Antibody Fv designs against a Neisseriaceae colicin immunity protein

The target was a colicin immunity protein from Neisseriaceae: MTRTELIRLGERILAAEDDEALLEDLMAQFDRHVPHPEGSSLFFYPAGWNARSGSLADYAPTAEEVVDACLAYRPVCL

Starting Fv, numbered sequentially along each chain: VH: EVQLVQSGAEVKKPGASVKVSCKASGYTFTLYAMYWVRQAPGQGLEWIGEILPKNGVTNFNEKFKSRATLTVDTSTSTAYLELSSLRSEDTAVYYCARLYLSSYWGQGTLVTVSS VL: DIQMTQSPSSLSASVGDRVTITCKASQNINNKLAWFQQKPGKAPKGLIRSGNTLASGVPSRFSGSGSGTDFTLTISSLQPEDFATYYCQQRRSSTLTFGQGTKVEIK

Co-folded model of the target and the binder:
């Protein structure tokens, strides 16, 4: 799946609102095509969020920002 | 339809603890932080803290950090606030809320602390 | 903590009036401000986030403006259902704080 296709899918995820079944399907599709282990959850909260990161109350990424973060992921070599 | 349904009113004595539940439905519970806010009679709103159900990580108002515990049960989509060492000034309506893009609030739980 | 001060603490207005409520932060909060409406005996309802972004389903007569420390909620033509108490909330710091509220009453 291309970057542009992932951004379009991400826009659909953000637009799904509280349609729970649609959201679940779209997030599963997204997660199959990105290397980031948190994947589509990054539409809703930032990677590694903790109390020092501040409140989640106004977290509102663009689809492009999430897709780029997911595609830029580098696995830790063990 | 998103709903947050809270447990019923409580009457407690000073020094006791109270645990308020907030059952969520109509959305994916683990994706959104749950917020706790209280309102004393005739007063404004006061933030207590937040919890992300996915990982249980919390962020607290320092005023409550030593006395408040936030937990979740993801199998029942329920969030909990426990407040210990209660004082009369803790008498308030306690709300759970999801404050992401759209805000959803529970109906509130009145906790009365009196001797 | 960031203190939020609302003005006025209460006001009386008639249906159709333009109503303006202000909120001042004790330090710069960029645009990290939300507005809530609360009716007696009810939970609060979100109106605006990020200073000026209307929540879904909120009528267009509500608007928010400002950034930094000074913010305004405007109701362009007050309706009967708008008589309520309004709160601002800052979301810049790790400790979220509310303003003390502004009660809008019918004249």
């Amino acid at each position: 799946m291309t970057r542009t296709e992932l951004i379009r899918l991400g826009e659909r995820i953000l637009a799904a609102e509280d349609d729970e079944a649609l959201l679940e399907d779209l997030m599963a599709q997204f997660d199959r095509h990105v290397p980031h282990p948190e994947g589509s959850s990054l539409f809703f909260y930032p990677a590694g969020w903790n109390a020092r990161s501040g409140s989640l109350a106004d977290y509102a990424p663009t689809a492009e920002e999430v897709v780029d973060a997911c595609l830029a992921y580098r696995p830790v070599c063990l | 339809e998103v709903q947050l349904v809270q447990s019923g009113a409580e009457v407690k004595k000073p020094g006791a603890s109270v645990k308020v539940s907030c059952k969520a439905s109509g959305y994916t519970f683990t994706l959104y932080a749950m917020y706790w806010v209280r309102q004393a009679p005739g007063q404004g709103l006061e933030w207590i803290g937040e919890i992300l159900p996915k990982n249980g990580v919390t962020n607290f108002n320092e005023k409550f950090k030593s006395r408040a515990t936030l937990t979740v049960d993801t199998s029942t989509s329920t969030a909990y606030l426990e407040l210990s060492s209660l004082r009369s000034e803790d008498t308030a309506v306690y709300y759970c809320a999801r404050l992401y893009l759209s805000s959803y609030w529970g109906q509130g739980t009145l906790v009365t602390v009196s001797s | 903590d960031i203190q939020m001060t609302q003005s006025p603490s209460s006001l009386s207005a008639s249906v159709g009036d333009r109503v303006t409520i202000t909120c001042k932060a004790s330090q710069n909060i960029n645009n990290k401000l939300a507005w809530f409406q609360q009716k007696p005996g009810k939970a609060p309802k979100g109106l605006i986030r990020s200073g000026n972004t209307l929540a879904s389903g909120v009528p267009s007569r509500f608007s928010g403006s400002g950034s930094g420390t000074d913010f305004t909620l405007t109701i362009s033509s007050l309706q009967p259902e708008d008589f309520a108490t309004y709160y601002c909330q800052q979301r810049r710091s790790s400790t979220l704080t509310f303003g003390q509220g502004t009660k809008v009453e019918i004249k």

None of these antibodies was made or assayed, so all structures and binding effects are predictions.

The first mutant, heavy-chain Y35F, L52S and N59Y, was predicted to bind much more weakly than the starting design. In CDR-H1, Phe35 lacked the hydroxyl that had bonded to the target's Ala57 backbone. In CDR-H2, Ser52 hydrogen-bonded to target Tyr45 but gave up leucine's contact with Leu56. Tyr59's new bonds to the backbone of target Asn50, Ala51 and Gly54 apparently did not compensate.

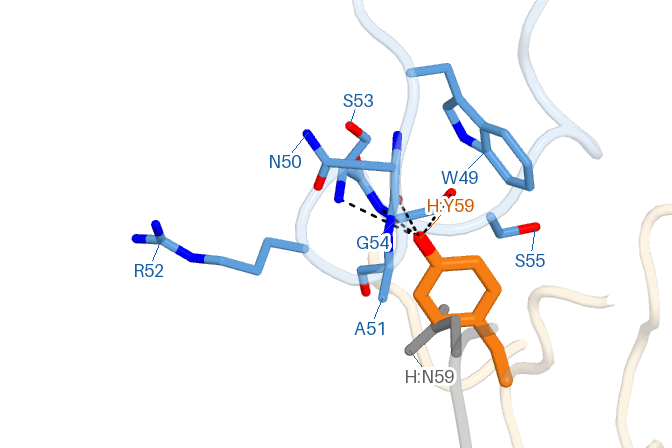
Heavy-chain N59Y near target Asn50, Ala51 and Gly54, with the old side chain gray, the new one orange and target residues blue. Dashes in these pictures mark polar contacts in a single prediction; the text counts only contacts that most of the models share.

Heavy-chain T28E and T30A in CDR-H1 ranked far lower, yielding no reliable complex. Thr28 had grazed target Glu20 and Leu23, and Thr30 had grazed Tyr45. A glutamate beside Glu20 may have been repelled.

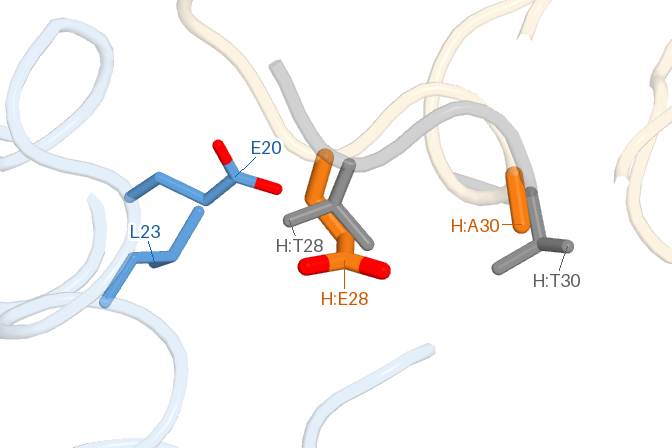
Heavy-chain T28E and T30A with target Glu20 and Leu23.

Heavy-chain K54H with L101R was expected to enhance affinity, and this became the working design. His54 kept lysine's contact with target Tyr45 and added a hydrogen bond to it. In CDR-H3, Leu101 had only brushed target Ala60, whereas the longer arginine reached Leu14. Either gain could have helped.

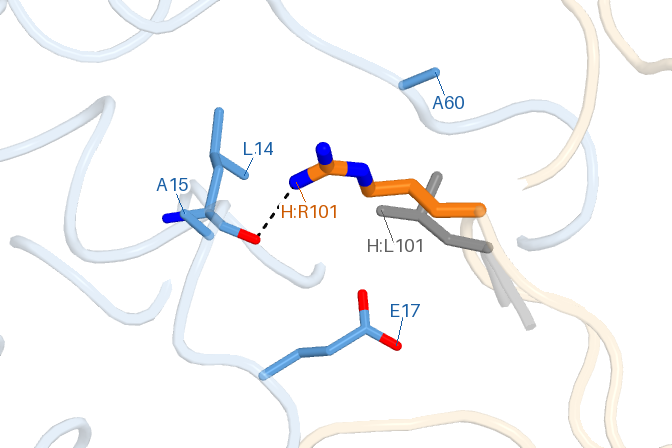
Heavy-chain L101R near target Leu14, Glu17 and Ala60.

Heavy-chain Y32F with light-chain G51A and R91Q was computed to be favorable, and all three were kept. Phe32 stayed against target Phe44 and also met Glu17, while heavy-chain Arg98 gained a salt bridge to target Asp18. Light-chain position 51 had no lasting contact either way. In CDR-L3, Gln91 still touched target Ala57 but lost arginine's backbone hydrogen bond there and its contact with Asp58. The heavy-chain gains may have outweighed those losses.

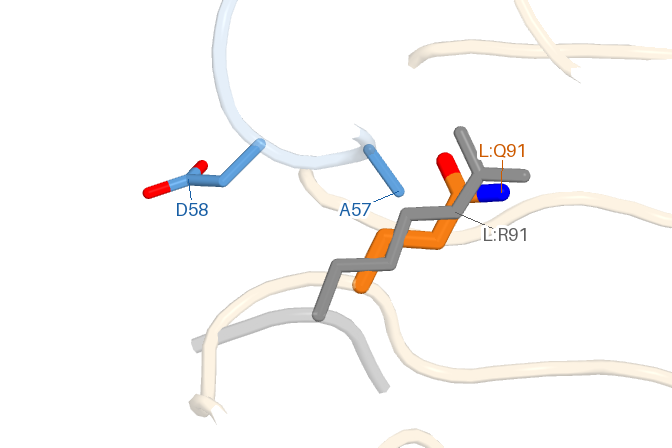
Light-chain R91Q beside target Ala57 and Asp58.

The heavy-chain L52R and N59D mutant was expected to be a far weaker binder and could not be placed with confidence. Leu52 had nestled among target Tyr45, Trp49 and Leu56, with Asn59 against Trp49 and Ala51. Charges probably suited this largely nonpolar patch poorly.

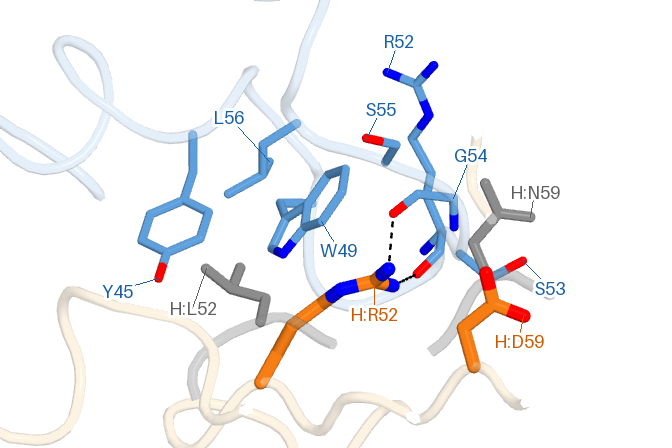
Heavy-chain L52R and N59D near target Tyr45, Trp49 and Leu56.

Heavy-chain L31D and Y104K were expected to reduce affinity. Leu31 had covered target Leu23, Met27 and Phe44, and Tyr104 had hydrogen-bonded to Asp18. The antibody shifted to another pose, with Asp31 against target Leu22, bonded through its backbone to Arg12 and close to the like-charged Asp19. Lys104 made no stable contact, although its charge might have suited Asp18.

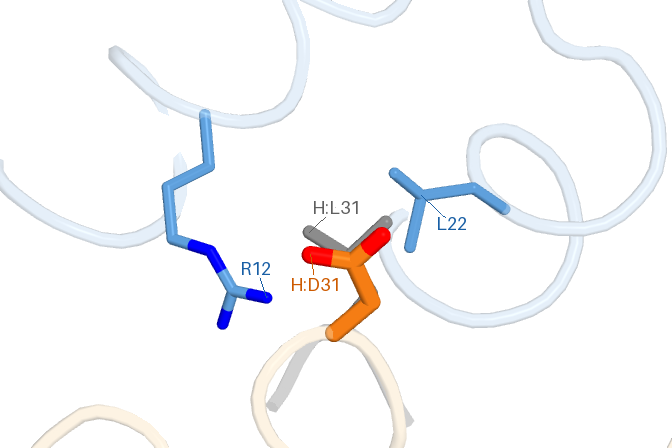
Heavy-chain L31D with target Arg12 and Leu22, the old binder superposed on the new pose.

Heavy-chain G26D and N55R with light-chain framework R49W ranked lower. The original residues had only skirted the target, at Asp18 and Glu20, Trp49, and Ala60 respectively. None of the replacements formed a firm contact, and heavy-chain Ser102 lost its backbone bond to target Glu17. Extra negative charge near an acidic patch may have hurt, but the contacts left the cause unclear.

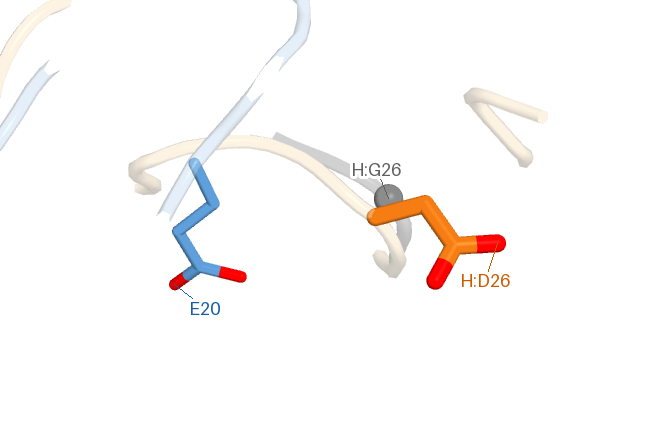
Heavy-chain G26D near target Glu20.

A mutant with heavy-chain T28I and Y100G and light-chain L96P was predicted to bind more tightly and became the working design. Ile28 lay against helical target residues Glu20, Leu23 and Glu24, offering more nonpolar surface than threonine. Gly100 surrendered tyrosine's contacts with target Glu17 and Phe44, but heavy-chain Arg101 took over its hydrogen bond to the Phe43 backbone, perhaps using the vacated space. Pro96 touched target Ser55 as leucine had. Ser102's backbone bond to Glu17 disappeared here too, suggesting it was dispensable.

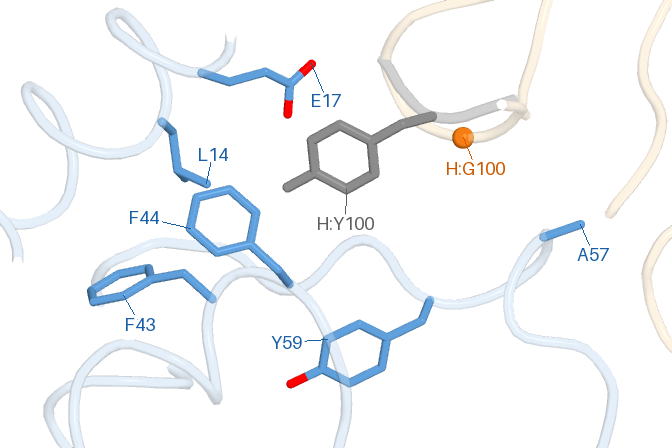
Heavy-chain Y100G near target Glu17, Phe43 and Phe44.

Heavy-chain E50P with Y104W was computed to be strongly unfavorable. In CDR-H2, Glu50 had touched target Trp49 and hydrogen-bonded to Ser55 and the Leu56 backbone. Proline did none of this, and heavy-chain Val57 and Asn59 lost contacts with the same target loop. Trp104 preserved tyrosine's interactions with Asp18, making the proline the likelier cause.

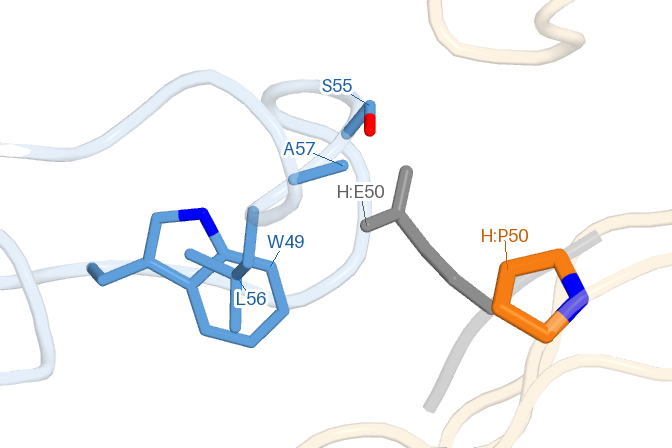
Heavy-chain E50P beside target Trp49, Ser55 and Leu56.

Combining heavy-chain I28Y, L31E and R101G was expected to reduce affinity sharply, and no dependable pose emerged. The edits put a bulky ring by the target's Leu23 helix and a charge by Met27 and Phe44. They also removed the arginine that touched target Leu14 and Ala60 and bonded to the Phe43 and Pro61 backbones. Any of these could have been costly.

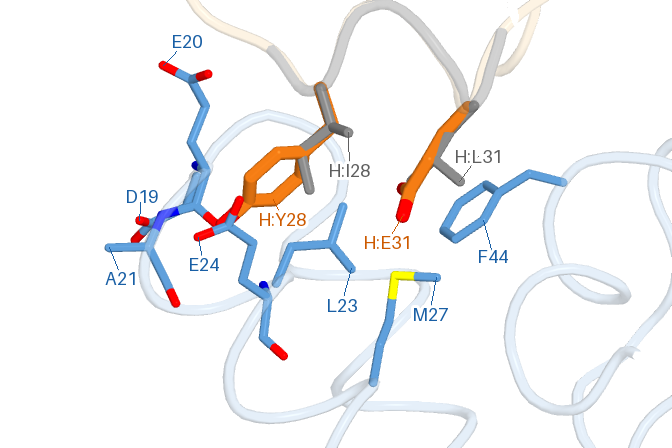
Heavy-chain L31E and I28Y near target Glu20, Leu23, Met27 and Phe44, the mutant superposed on the earlier design's pose.

The CDR-H3 edits heavy-chain R101K, S102Y and Y104G ranked far below the working design. Lys101 bonded to the target's Leu14 backbone and met Glu17, but lost the bonds to Phe43 and Pro61, suggesting that charge alone could not replace arginine's branched hydrogen-bonding group. Tyr102 traded serine's bond to Glu17 for one through its own backbone and touched Asp18, which Gly104 no longer engaged.

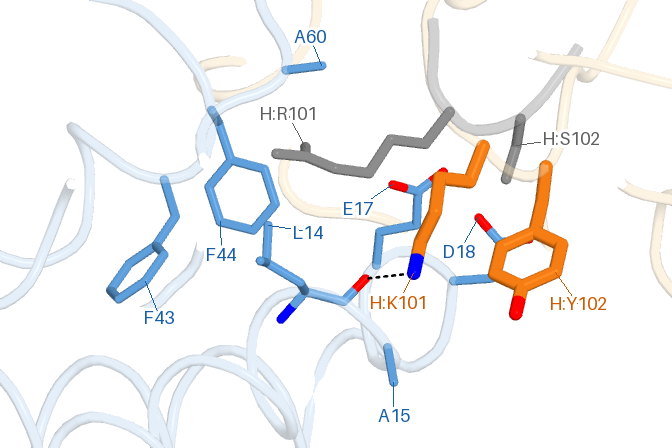
Heavy-chain R101K and S102Y near target Leu14, Glu17, Asp18 and Phe43.

Heavy-chain L31Y with light-chain S94Y and P96Y was predicted to bind far more weakly, with no trustworthy placement. Ser94 and Pro96 had sat against the target loop at Gly54 and Ser55, and Leu31 against Met27 and Phe44. Tyrosines may have crowded either site.

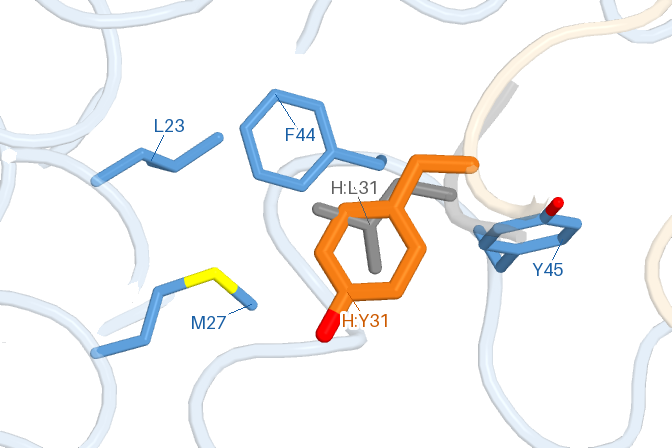
Heavy-chain L31Y near target Leu23, Met27 and Phe44.

Heavy-chain H54W and R101L with light-chain Q91L were computed to be highly unfavorable, and the binding mode was unresolved. His54 had bonded to target Tyr45, and Gln91 had touched Ala57. Leucine at 101 could not supply arginine's bonds to the target backbone, which probably mattered more now that Tyr100 was gone.

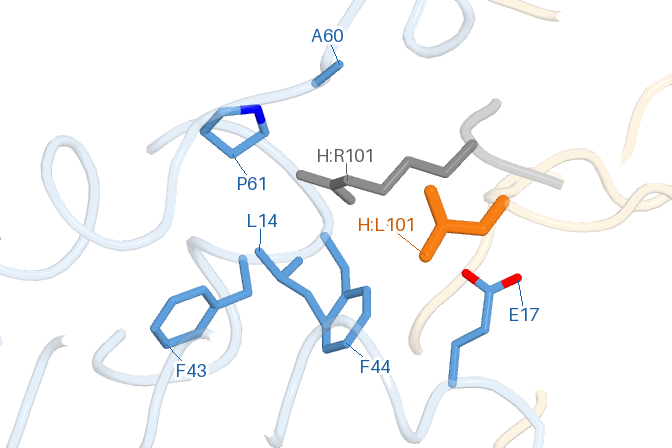
Heavy-chain R101L near target Leu14, Phe43, Ala60 and Pro61.

With heavy-chain L31Q and R101F, the antibody was expected to be a much weaker binder. Gln31 kept target Met27 but lost Phe44. Phe101 engaged Glu17 in place of Leu14, Ala60 and the Phe43 and Pro61 backbones. Both edits thus loosened contact with the target's Phe43–Phe44 segment, a plausible reason for the drop.

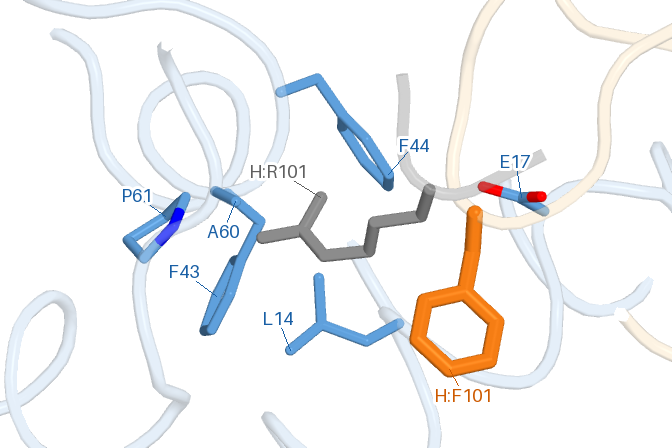
Heavy-chain R101F near target Glu17, Phe43 and Pro61.

Heavy-chain L52I with light-chain S94Y ranked much lower and produced no convincing complex. Isoleucine branches nearer the backbone than leucine and might have fitted poorly among target Tyr45, Trp49 and Leu56. However, S94Y, beside target Gly54, had already appeared in an unplaced mutant and could have been responsible alone.

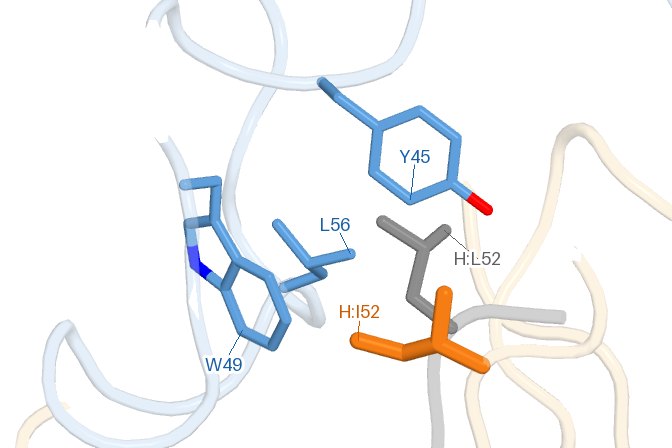
Heavy-chain L52I among target Tyr45, Trp49 and Leu56.

Heavy-chain Y27W, A33V and R98E were expected to reduce affinity greatly, leaving the pose uncertain. Tyr27 had skimmed target Glu17, Asp18 and Glu20, and Ala33 had rested on Leu56, so larger residues might have crowded them. Arg98 had formed salt bridges with Glu17 and Asp18, and reversing its charge probably turned attraction into repulsion.

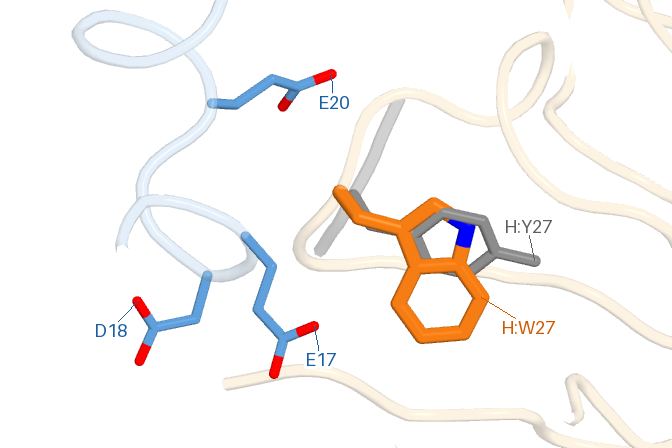
Heavy-chain Y27W near target Glu17, Asp18 and Glu20.

The best design carried heavy-chain T28I, Y32F, K54H, Y100G and L101R and light-chain G51A, R91Q and L96P. It was predicted to bind far more tightly than the start, with a confidently modelled interface.

Final sequence: VH: EVQLVQSGAEVKKPGASVKVSCKASGYIFTLFAMYWVRQAPGQGLEWIGEILPHNGVTNFNEKFKSRATLTVDTSTSTAYLELSSLRSEDTAVYYCARLGRSSYWGQGTLVTVSS VL: DIQMTQSPSSLSASVGDRVTITCKASQNINNKLAWFQQKPGKAPKGLIRSANTLASGVPSRFSGSGSGTDFTLTISSLQPEDFATYYCQQQRSSTPTFGQGTKVEIK

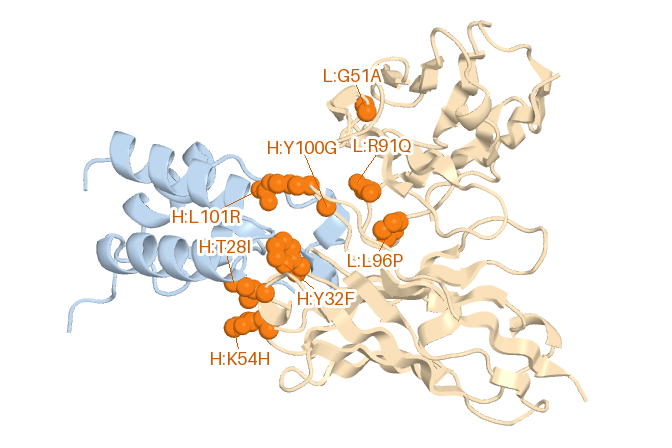
The final complex, with the target pale blue, the binder pale orange and side chains differing from the start as orange spheres.

Because edits always came in groups, single-position preferences remained inferences. The predictions favored nonpolar heavy-chain Ile28, Leu31 and Phe32 across target Leu23, Met27 and Phe44, and Ala33 and Leu52 at Leu56. They favored hydrogen bonds from heavy-chain Tyr35, Glu50 and His54 to the target's Ala57 backbone, Ser55 and Tyr45 respectively. In CDR-H3, Arg98, Ser102 and Tyr104 complemented acidic Glu17 and Asp18, while Arg101, next to Gly100, reached the Phe43 and Pro61 backbones. On the light chain, Lys32 paired with target Asp58, and compact residues at 94 and 96 suited Gly54 and Ser55. The predictions argued against added acids near the target's Glu17–Glu20 stretch, charges on its nonpolar patches, bulky rings against the Gly54–Ser55 loop from the light chain, and replacing heavy-chain Leu31, Glu50, Leu52 or Arg101.